The binder, an antibody Fv, covers a surface of helices, loops and strands on a Methylobacterium response regulatory domain-containing protein.

Target sequence: MLDGRRVLIVEDEALVALELTEIVTGSNAHAVGPARTNREALALIDLEEIDVAILDLNLADGEATPTAECLIGKGVPVLICTGGVLPRAMRLMWPDLPILRKPLNPDRLVEALGALCAEPVGGGRM

Starting design: VH: QVQLQQSGPRLVRPSQTLSLTCAISGDSIRSVRYVWSWIRQSPSRGLEWLGRTYYLVEWKDDYAVSVKSRITVNPDTSRNQFTLQLNSVTPEDTALYYCARFPASFVRNRDRVYYWGQGTLVTVSS VL: QSALTQPASVSGSPGQSITISCTGTSSDTRGMNHVSWYQQHPDKAPKVLLYEVNKRPSGVSSRFSGSKSGNTASLTISGLQAEDQADYHCSSYADEDVLVFGGGTKLTVL

Predicted starting complex, target first:
Amino acid sequence: MLDGRRVLIVEDEALVALELTEIVTGSNAHAVGPARTNREALALIDLEEIDVAILDLNLADGEATPTAECLIGKGVPVLICTGGVLPRAMRLMWPDLPILRKPLNPDRLVEALGALCAEPVGGGRM
Amino acid sequence: QVQLQQSGPRLVRPSQTLSLTCAISGDSIRSVRYVWSWIRQSPSRGLEWLGRTYYLVEWKDDYAVSVKSRITVNPDTSRNQFTLQLNSVTPEDTALYYCARFPASFVRNRDRVYYWGQGTLVTVSS
Amino acid sequence: QSALTQPASVSGSPGQSITISCTGTSSDTRGMNHVSWYQQHPDKAPKVLLYEVNKRPSGVSSRFSGSKSGNTASLTISGLQAEDQADYHCSSYADEDVLVFGGGTKLTVL
Repeated sequence: MLDGRRVLIVEDEALVALELTEIVTGSNAHAVGPARTNREALALIDLEEIDVAILDLNLADGEATPTAECLIGKGVPVLICTGGVLPRAMRLMWPDLPILRKPLNPDRLVEALGALCAEPVGGGRM
Repeated sequence: QVQLQQSGPRLVRPSQTLSLTCAISGDSIRSVRYVWSWIRQSPSRGLEWLGRTYYLVEWKDDYAVSVKSRITVNPDTSRNQFTLQLNSVTPEDTALYYCARFPASFVRNRDRVYYWGQGTLVTVSS
Repeated sequence: QSALTQPASVSGSPGQSITISCTGTSSDTRGMNHVSWYQQHPDKAPKVLLYEVNKRPSGVSSRFSGSKSGNTASLTISGLQAEDQADYHCSSYADEDVLVFGGGTKLTVL
């Protein structure tokens, strides 16, 4: 399902980012990043082809809203992985973003990413 | 092509439960790109969003504040349908009820297709 | 009063342009970035005309256009036609209610 896909990982906690990278590469997908900040994520989005993104809500440089906005604007599917709730800004803009709660189940993660890649979201790959 | 076919009683007595069903053809209720909604319409209140259910790796629902204590929206994946149950109805619940498939907020332009059921006029009276 | 305010009615003649407003009351205008517009003919379900303020789904005429300024969104119908006579509704996202609708506007084509 993820075979050959390019998965952006946006997560500021190193052990979580490593875990996500291992899950993604274990599914024969390509991990892009990880990015720890909105600034790093936006740079990668400009430079790389991305099929789907895993996004934490809080990054080293603040809430992940700018990264989510860029990805959604480009038609890149986004999966929120968080221990918390969507901030008000995101609830007002995207009240139905796909969310997986931490702690992550690898099988659920792969299933969710695969489903997001399989259905068209608008322009772009997939 | 997607179709939403509504069924359920047209007359409900006060204090009882209003129950409506929306059968889906041409699509799967387990889509991560669409949300399955109930909306009602009356001359005095106009259109009112009541609630929704949608799937990722787990079912989620959201309900309007005004009905949150009385409403349940239930998916049924084996029959590819979803239901509205509104408890303790009063004459103010008399309305034309629609089910609908709305694109999720993150779905891009060419994939944003809206489908509505045919509508069911439900009268709540003695 | 609805969370979104629309005029109760508007009218126009064939070939003219008309505009219908939709005004929210929240100081946080971000929900209005997701204003949608719906057309509803008698005895029919609503049909979406615009989403995200000004974007048209496939199959919707370019005569329908949208804009937003602050907390007010506008639907403009250019080249008015008899079949445009209908009710028009707006919606936006809201925090706790998720989705709210305006009270609706009846358009009469003279």

All structures and binding changes here are computed predictions, not measurements. Numbering is sequential along each chain shown. Binder residues are marked heavy or light, and the rest are the target's. Each candidate is made from, and compared with, the template: the best design so far.

## Candidate 1

Q: How does light Y93W affect predicted binding?

A: Unfavourably, so the template stays. In CDR-L3, light Tyr93 rests against the target's Leu92, Met93 and Pro95. Tryptophan keeps only Pro95, and light Asp28 also loses Leu92. The larger ring probably fits this hydrophobic patch less well.

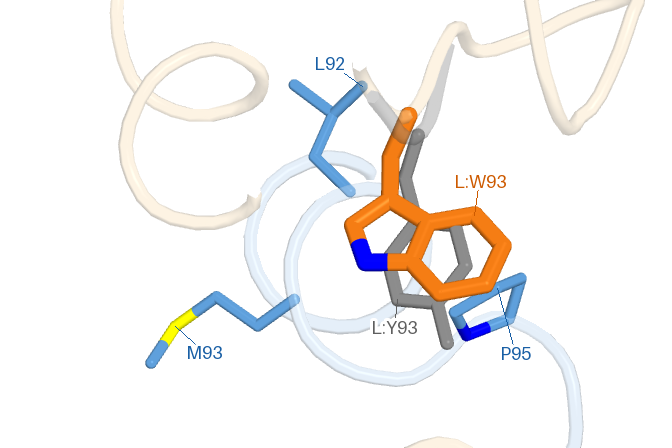
Light Y93W beside Leu92, Met93 and Pro95, with the old side chain gray, the new one orange and target residues blue. Only one of the repeated predictions is pictured each time, with dashes for its possible hydrogen bonds; some don't hold up in repeat predictions, and the text doesn't count them.

## Candidate 2

Q: Is predicted binding better after light Y93V, or not?

A: It is far worse, and the mutation is dropped. With valine replacing the tyrosine that spans Leu92, Met93 and Pro95, the binder cannot be placed reliably. Alongside the tryptophan result, this suggests that the patch needs tyrosine's shape as well as hydrophobicity.

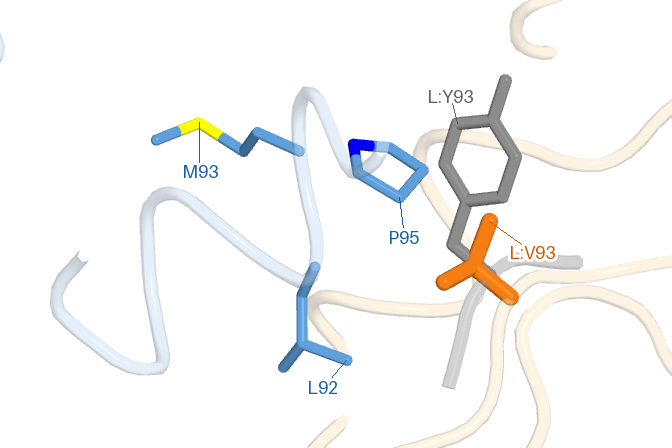
Light Y93V with target Leu92, Met93 and Pro95.

## Candidate 3

Q: True or false: heavy Y34H, heavy V113H and light R30V together weaken predicted binding.

A: False: it strengthens, and this becomes the template. In CDR-L1, light Arg30 lies against Ala89 and Leu92 but brings its positive charge near the target's Arg88. Valine only grazes Leu92 and plausibly relieves that repulsion.

Neither heavy position contacts the target steadily, before or after. Elsewhere, heavy Leu56 gains Leu116, while light Asp28 loses Leu92 and light His34 loses its hydrogen bond to Met93. No single mutation can take the credit.

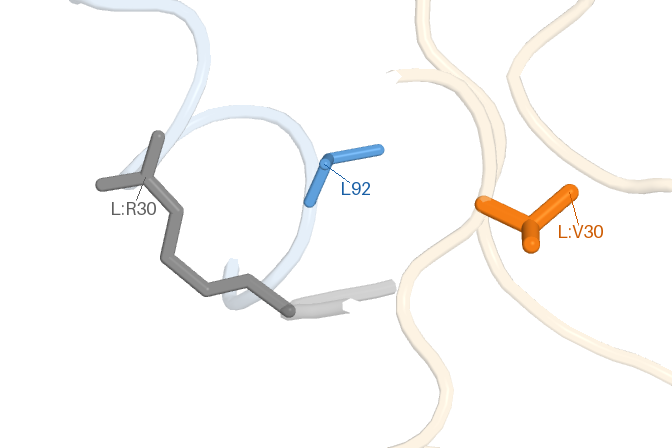
Light R30V near target Leu92, with the old binder superimposed on the new pose.

## Candidate 4

Q: What is the predicted consequence of heavy F106W?

A: Enhanced binding, and the mutation is carried forward. In CDR-H3, heavy Phe106 sits among Ile72, Leu97 and Pro98. Tryptophan keeps these, reaches Leu116 and hydrogen-bonds to the Asp96 backbone, although light Asp95 stops packing against Arg88. The indole probably fills this nonpolar site better, and it offers an NH that phenylalanine lacks.

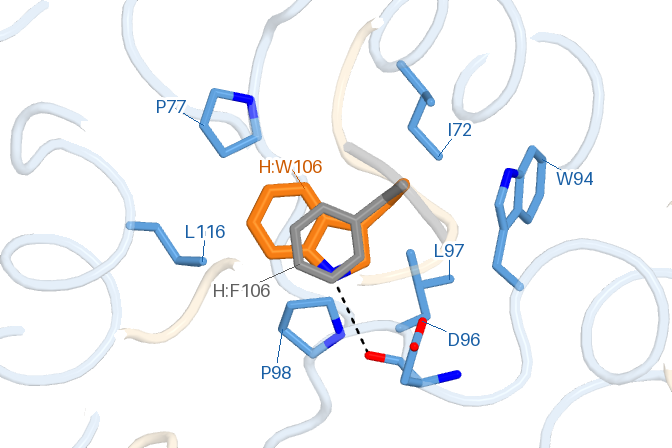
Heavy F106W among target Ile72, Pro77, Trp94, Asp96, Leu97, Pro98 and Leu116.

## Candidate 5

Q: How do heavy K60R, heavy A104N and light H34Y affect modelled binding?

A: It suffers greatly, so none is kept. Heavy Arg60 in CDR-H2 preserves lysine's hydrogen bond to the Ile99 backbone. Heavy Asn104 in CDR-H3 presses against Asp96, which alanine only brushes. In CDR-L1, light Tyr34 leans on Met93, where histidine skims Leu92 and Met93. These closer contacts do not explain the loss.

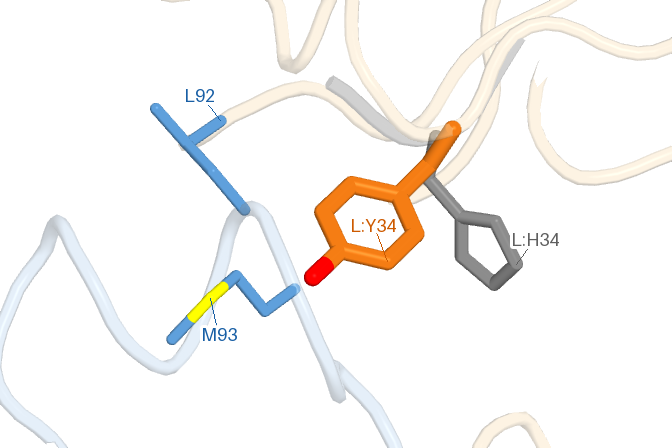
Light H34Y beside target Leu92 and Met93.

## Candidate 6

Q: Is binding expected to be better after heavy V35R and light H34W?

A: No, much worse, and the template stands. In CDR-H1, heavy Arg35 keeps valine's contact with Asp96 and adds a salt bridge. Light Trp34 lies against Met93 and Trp94 and hydrogen-bonds to the Met93 backbone.

Despite further gains nearby, CDR-H2 loses contacts: heavy Arg52 with Pro95, heavy Tyr54 with Asp96 and heavy Leu56 with Ala112. The added bulk may displace that loop.

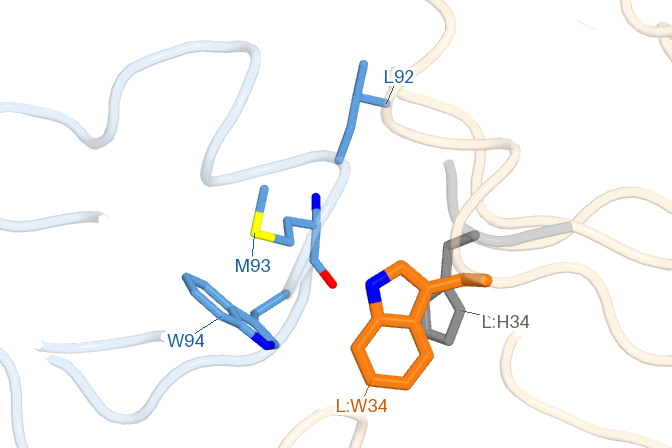
Light H34W with target Leu92, Met93 and Trp94.

## Candidate 7

Q: True or false: light E96S weakens predicted binding.

A: False; it barely shifts, and the template is unchanged. Neither glutamate nor serine at this CDR-L3 position engages the target steadily, so the charge seems dispensable. Neighbouring light Asp95 regains its packing against Arg88 without evident benefit.

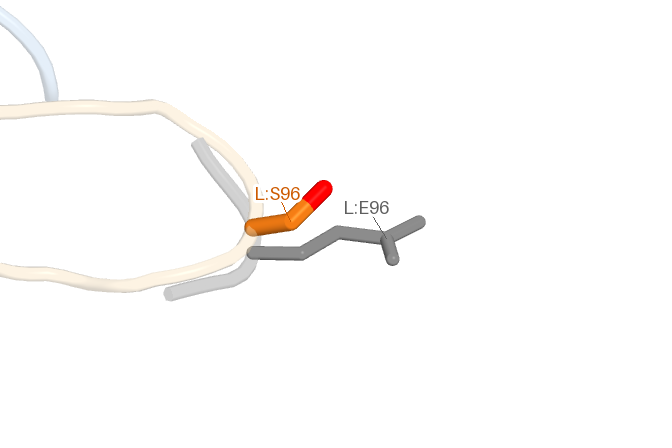
Light E96S, with no target residue near enough to draw.

## Candidate 8

Q: What is the modelled consequence of heavy V35N, L56M and E58D?

A: Essentially unaltered binding, so the template stays. Heavy Asn35 trades packing against Asp96 for a hydrogen bond. In CDR-H2, heavy Met56 covers Pro98, Ala112 and Leu116 as leucine does, and heavy Asp58 retains the salt bridge to Arg108. Conserved chemistry may explain the tolerance, even though heavy Arg52 and heavy Lys60 lose hydrogen bonds to the target's backbone.

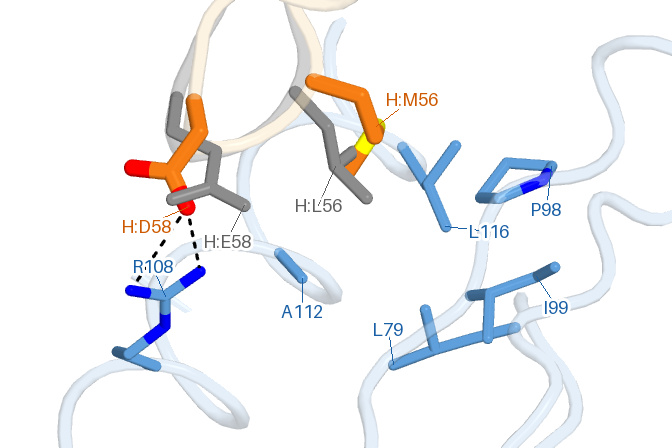
Heavy L56M and E58D with target Leu79, Pro98, Ile99, Arg108, Ala112 and Leu116.

## Candidate 9

Q: What effect do heavy H34F, heavy K60Y and light S27D have on predicted binding?

A: A roughly neutral one, and none is adopted. Heavy Phe34 and light Asp27 give up only glancing contacts, with Val121 and Arg88 respectively. Heavy Tyr60 hydrogen-bonds to the Ile99 backbone as lysine does, so that bond apparently needs no positive charge. Heavy Arg33 exchanges contact with Pro120 for a salt bridge to Glu119.

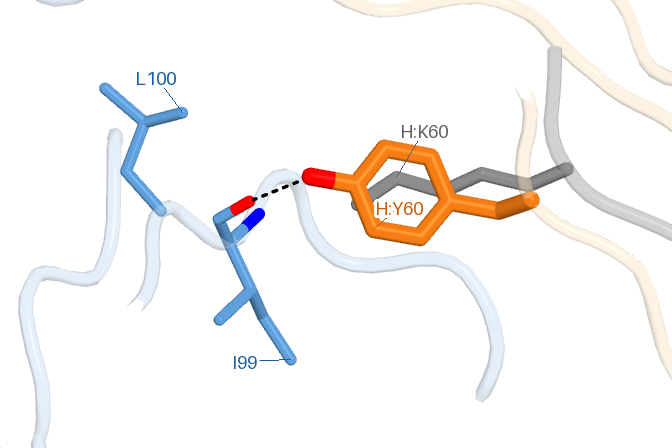
Heavy K60Y beside target Ile99 and Leu100.

## Candidate 10

Q: Is predicted binding better after heavy W59F and R112K, or not?

A: Better, yes, and both enter the template. Heavy position 59 in CDR-H2 takes a smaller aromatic ring, and heavy position 112 in CDR-H3 stays positive. Neither touches the target steadily before or after, so contacts do not explain the gain. An indirect effect on loop shape is possible.

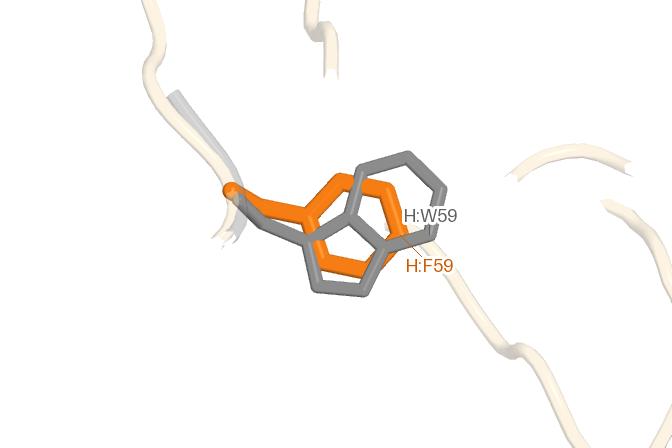
Heavy W59F, with no target residue within drawing range.

## Candidate 11

Q: True or false: heavy V32A, heavy S105A and light Y93G together weaken modelled binding.

A: True, severely, and they are discarded. No dependable pose emerges. In the template, heavy Val32 touches Ala115 and Leu116, heavy Ser105 meets Trp94 and hydrogen-bonds to Asp96, and light Tyr93 covers the Leu92 patch. All three side chains shrink here. Given light Y93V, losing the ring might suffice, but the effects are not separated.

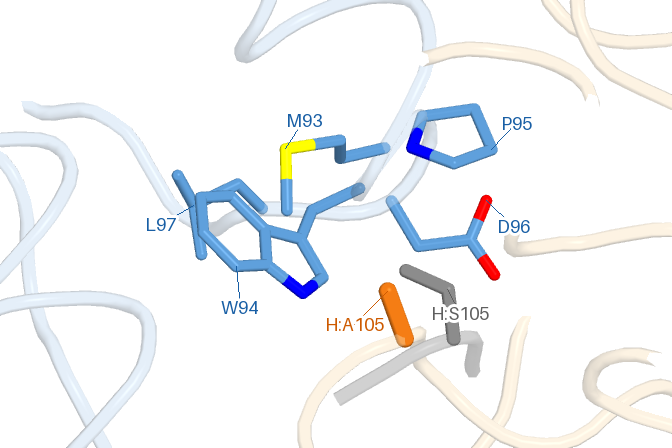
Heavy S105A with target Met93, Trp94, Pro95, Asp96 and Leu97.

## Candidate 12

Q: What is the predicted consequence of heavy V57L, heavy S105F and light D95A?

A: Sharply reduced binding, so the template remains. Again the binder has no reliable placement. Phenylalanine lacks heavy Ser105's hydroxyl and may crowd Asp96, while alanine cannot form light Asp95's salt bridges to Arg88 and Arg91. Leucine adds bulk where heavy Val57 meets Arg108, Glu111 and Ala112. Any of these could contribute.

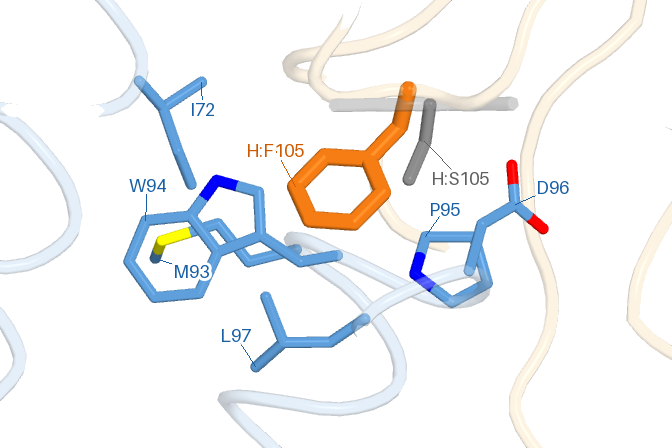
Heavy S105F with target Ile72 and Met93 through Leu97.

## Candidate 13

Q: How does heavy W106V affect computed binding?

A: Very unfavourably, and tryptophan stays. Heavy Trp106 contacts Ile72, Pro77, Asp96, Leu97, Pro98 and Leu116. Valine keeps only Ile72, touches Trp94 and Val121 instead, and loses the backbone hydrogen bond. Heavy Val32 and heavy Arg33 also release Leu116. Together with heavy F106W, this suggests a site that rewards a large aromatic side chain.

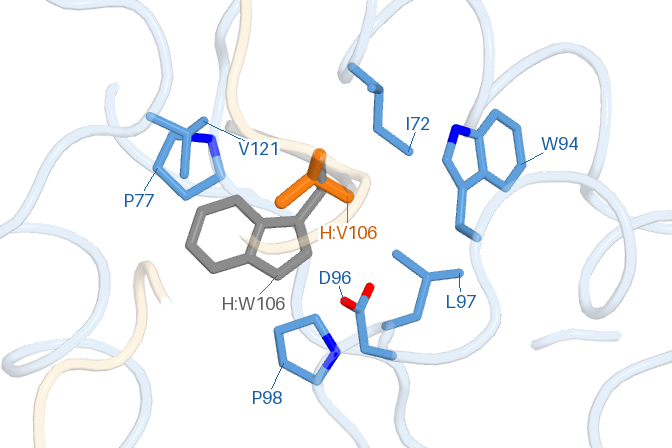
Heavy W106V among target Ile72, Pro77, Trp94, Asp96, Leu97, Pro98 and Val121.

## Candidate 14

Q: Is binding expected to be better after heavy V57N and light H34W?

A: No, far worse, and neither is kept. Heavy Asn57 retains Ala112 and hydrogen-bonds to the Arg108 backbone, but loses valine's packing against Arg108 and Glu111. Light Trp34 touches Met93 without the backbone hydrogen bond that histidine makes in this template. Every candidate enlarging light His34 fares badly, hinting at limited room, though none tests it alone.

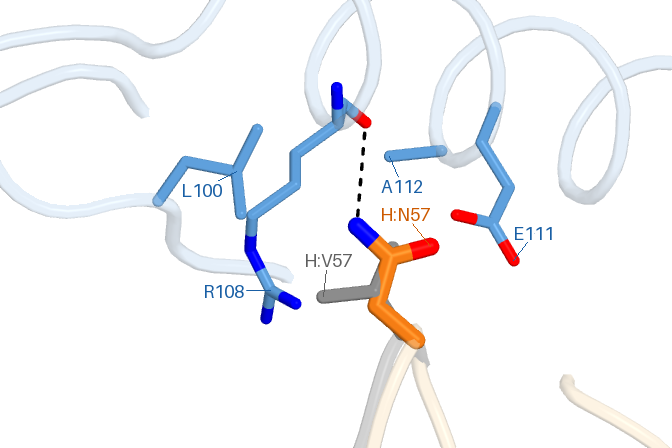
Heavy V57N with target Leu100, Arg108, Glu111 and Ala112.

## What the target wants

Candidate 10 is the best overall, with a confidently modelled interface and far better predicted binding than the start. It carries heavy Y34H, W59F, F106W, R112K and V113H, plus light R30V.

Final sequence: VH: QVQLQQSGPRLVRPSQTLSLTCAISGDSIRSVRHVWSWIRQSPSRGLEWLGRTYYLVEFKDDYAVSVKSRITVNPDTSRNQFTLQLNSVTPEDTALYYCARFPASWVRNRDKHYYWGQGTLVTVSS VL: QSALTQPASVSGSPGQSITISCTGTSSDTVGMNHVSWYQQHPDKAPKVLLYEVNKRPSGVSSRFSGSKSGNTASLTISGLQAEDQADYHCSSYADEDVLVFGGGTKLTVL

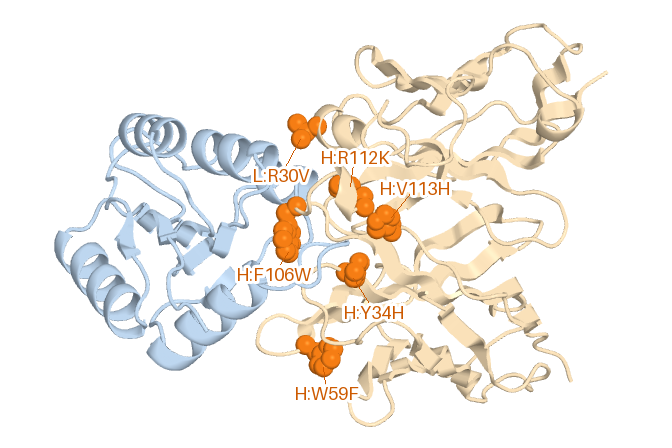
The final complex, with the target pale blue, the binder pale orange and side chains that differ from the start as orange spheres.

The predictions most clearly favour two aromatic anchors: heavy Trp106 among Ile72, Leu97, Pro98 and Leu116, and light Tyr93 across Leu92, Met93 and Pro95. Less directly, they favour small, polar heavy Ser105 at Asp96, acidic light Asp95 facing Arg88 and Arg91, and aliphatic side chains at heavy 32, 56 and 57 against the helix bearing Ala112 and Leu116.

They argue against shrinking either anchor or enlarging light Tyr93 and, more tentatively, against bulkier rings at light 34 or a positive charge at light 30. Extra contacts alone do not ensure better predicted binding.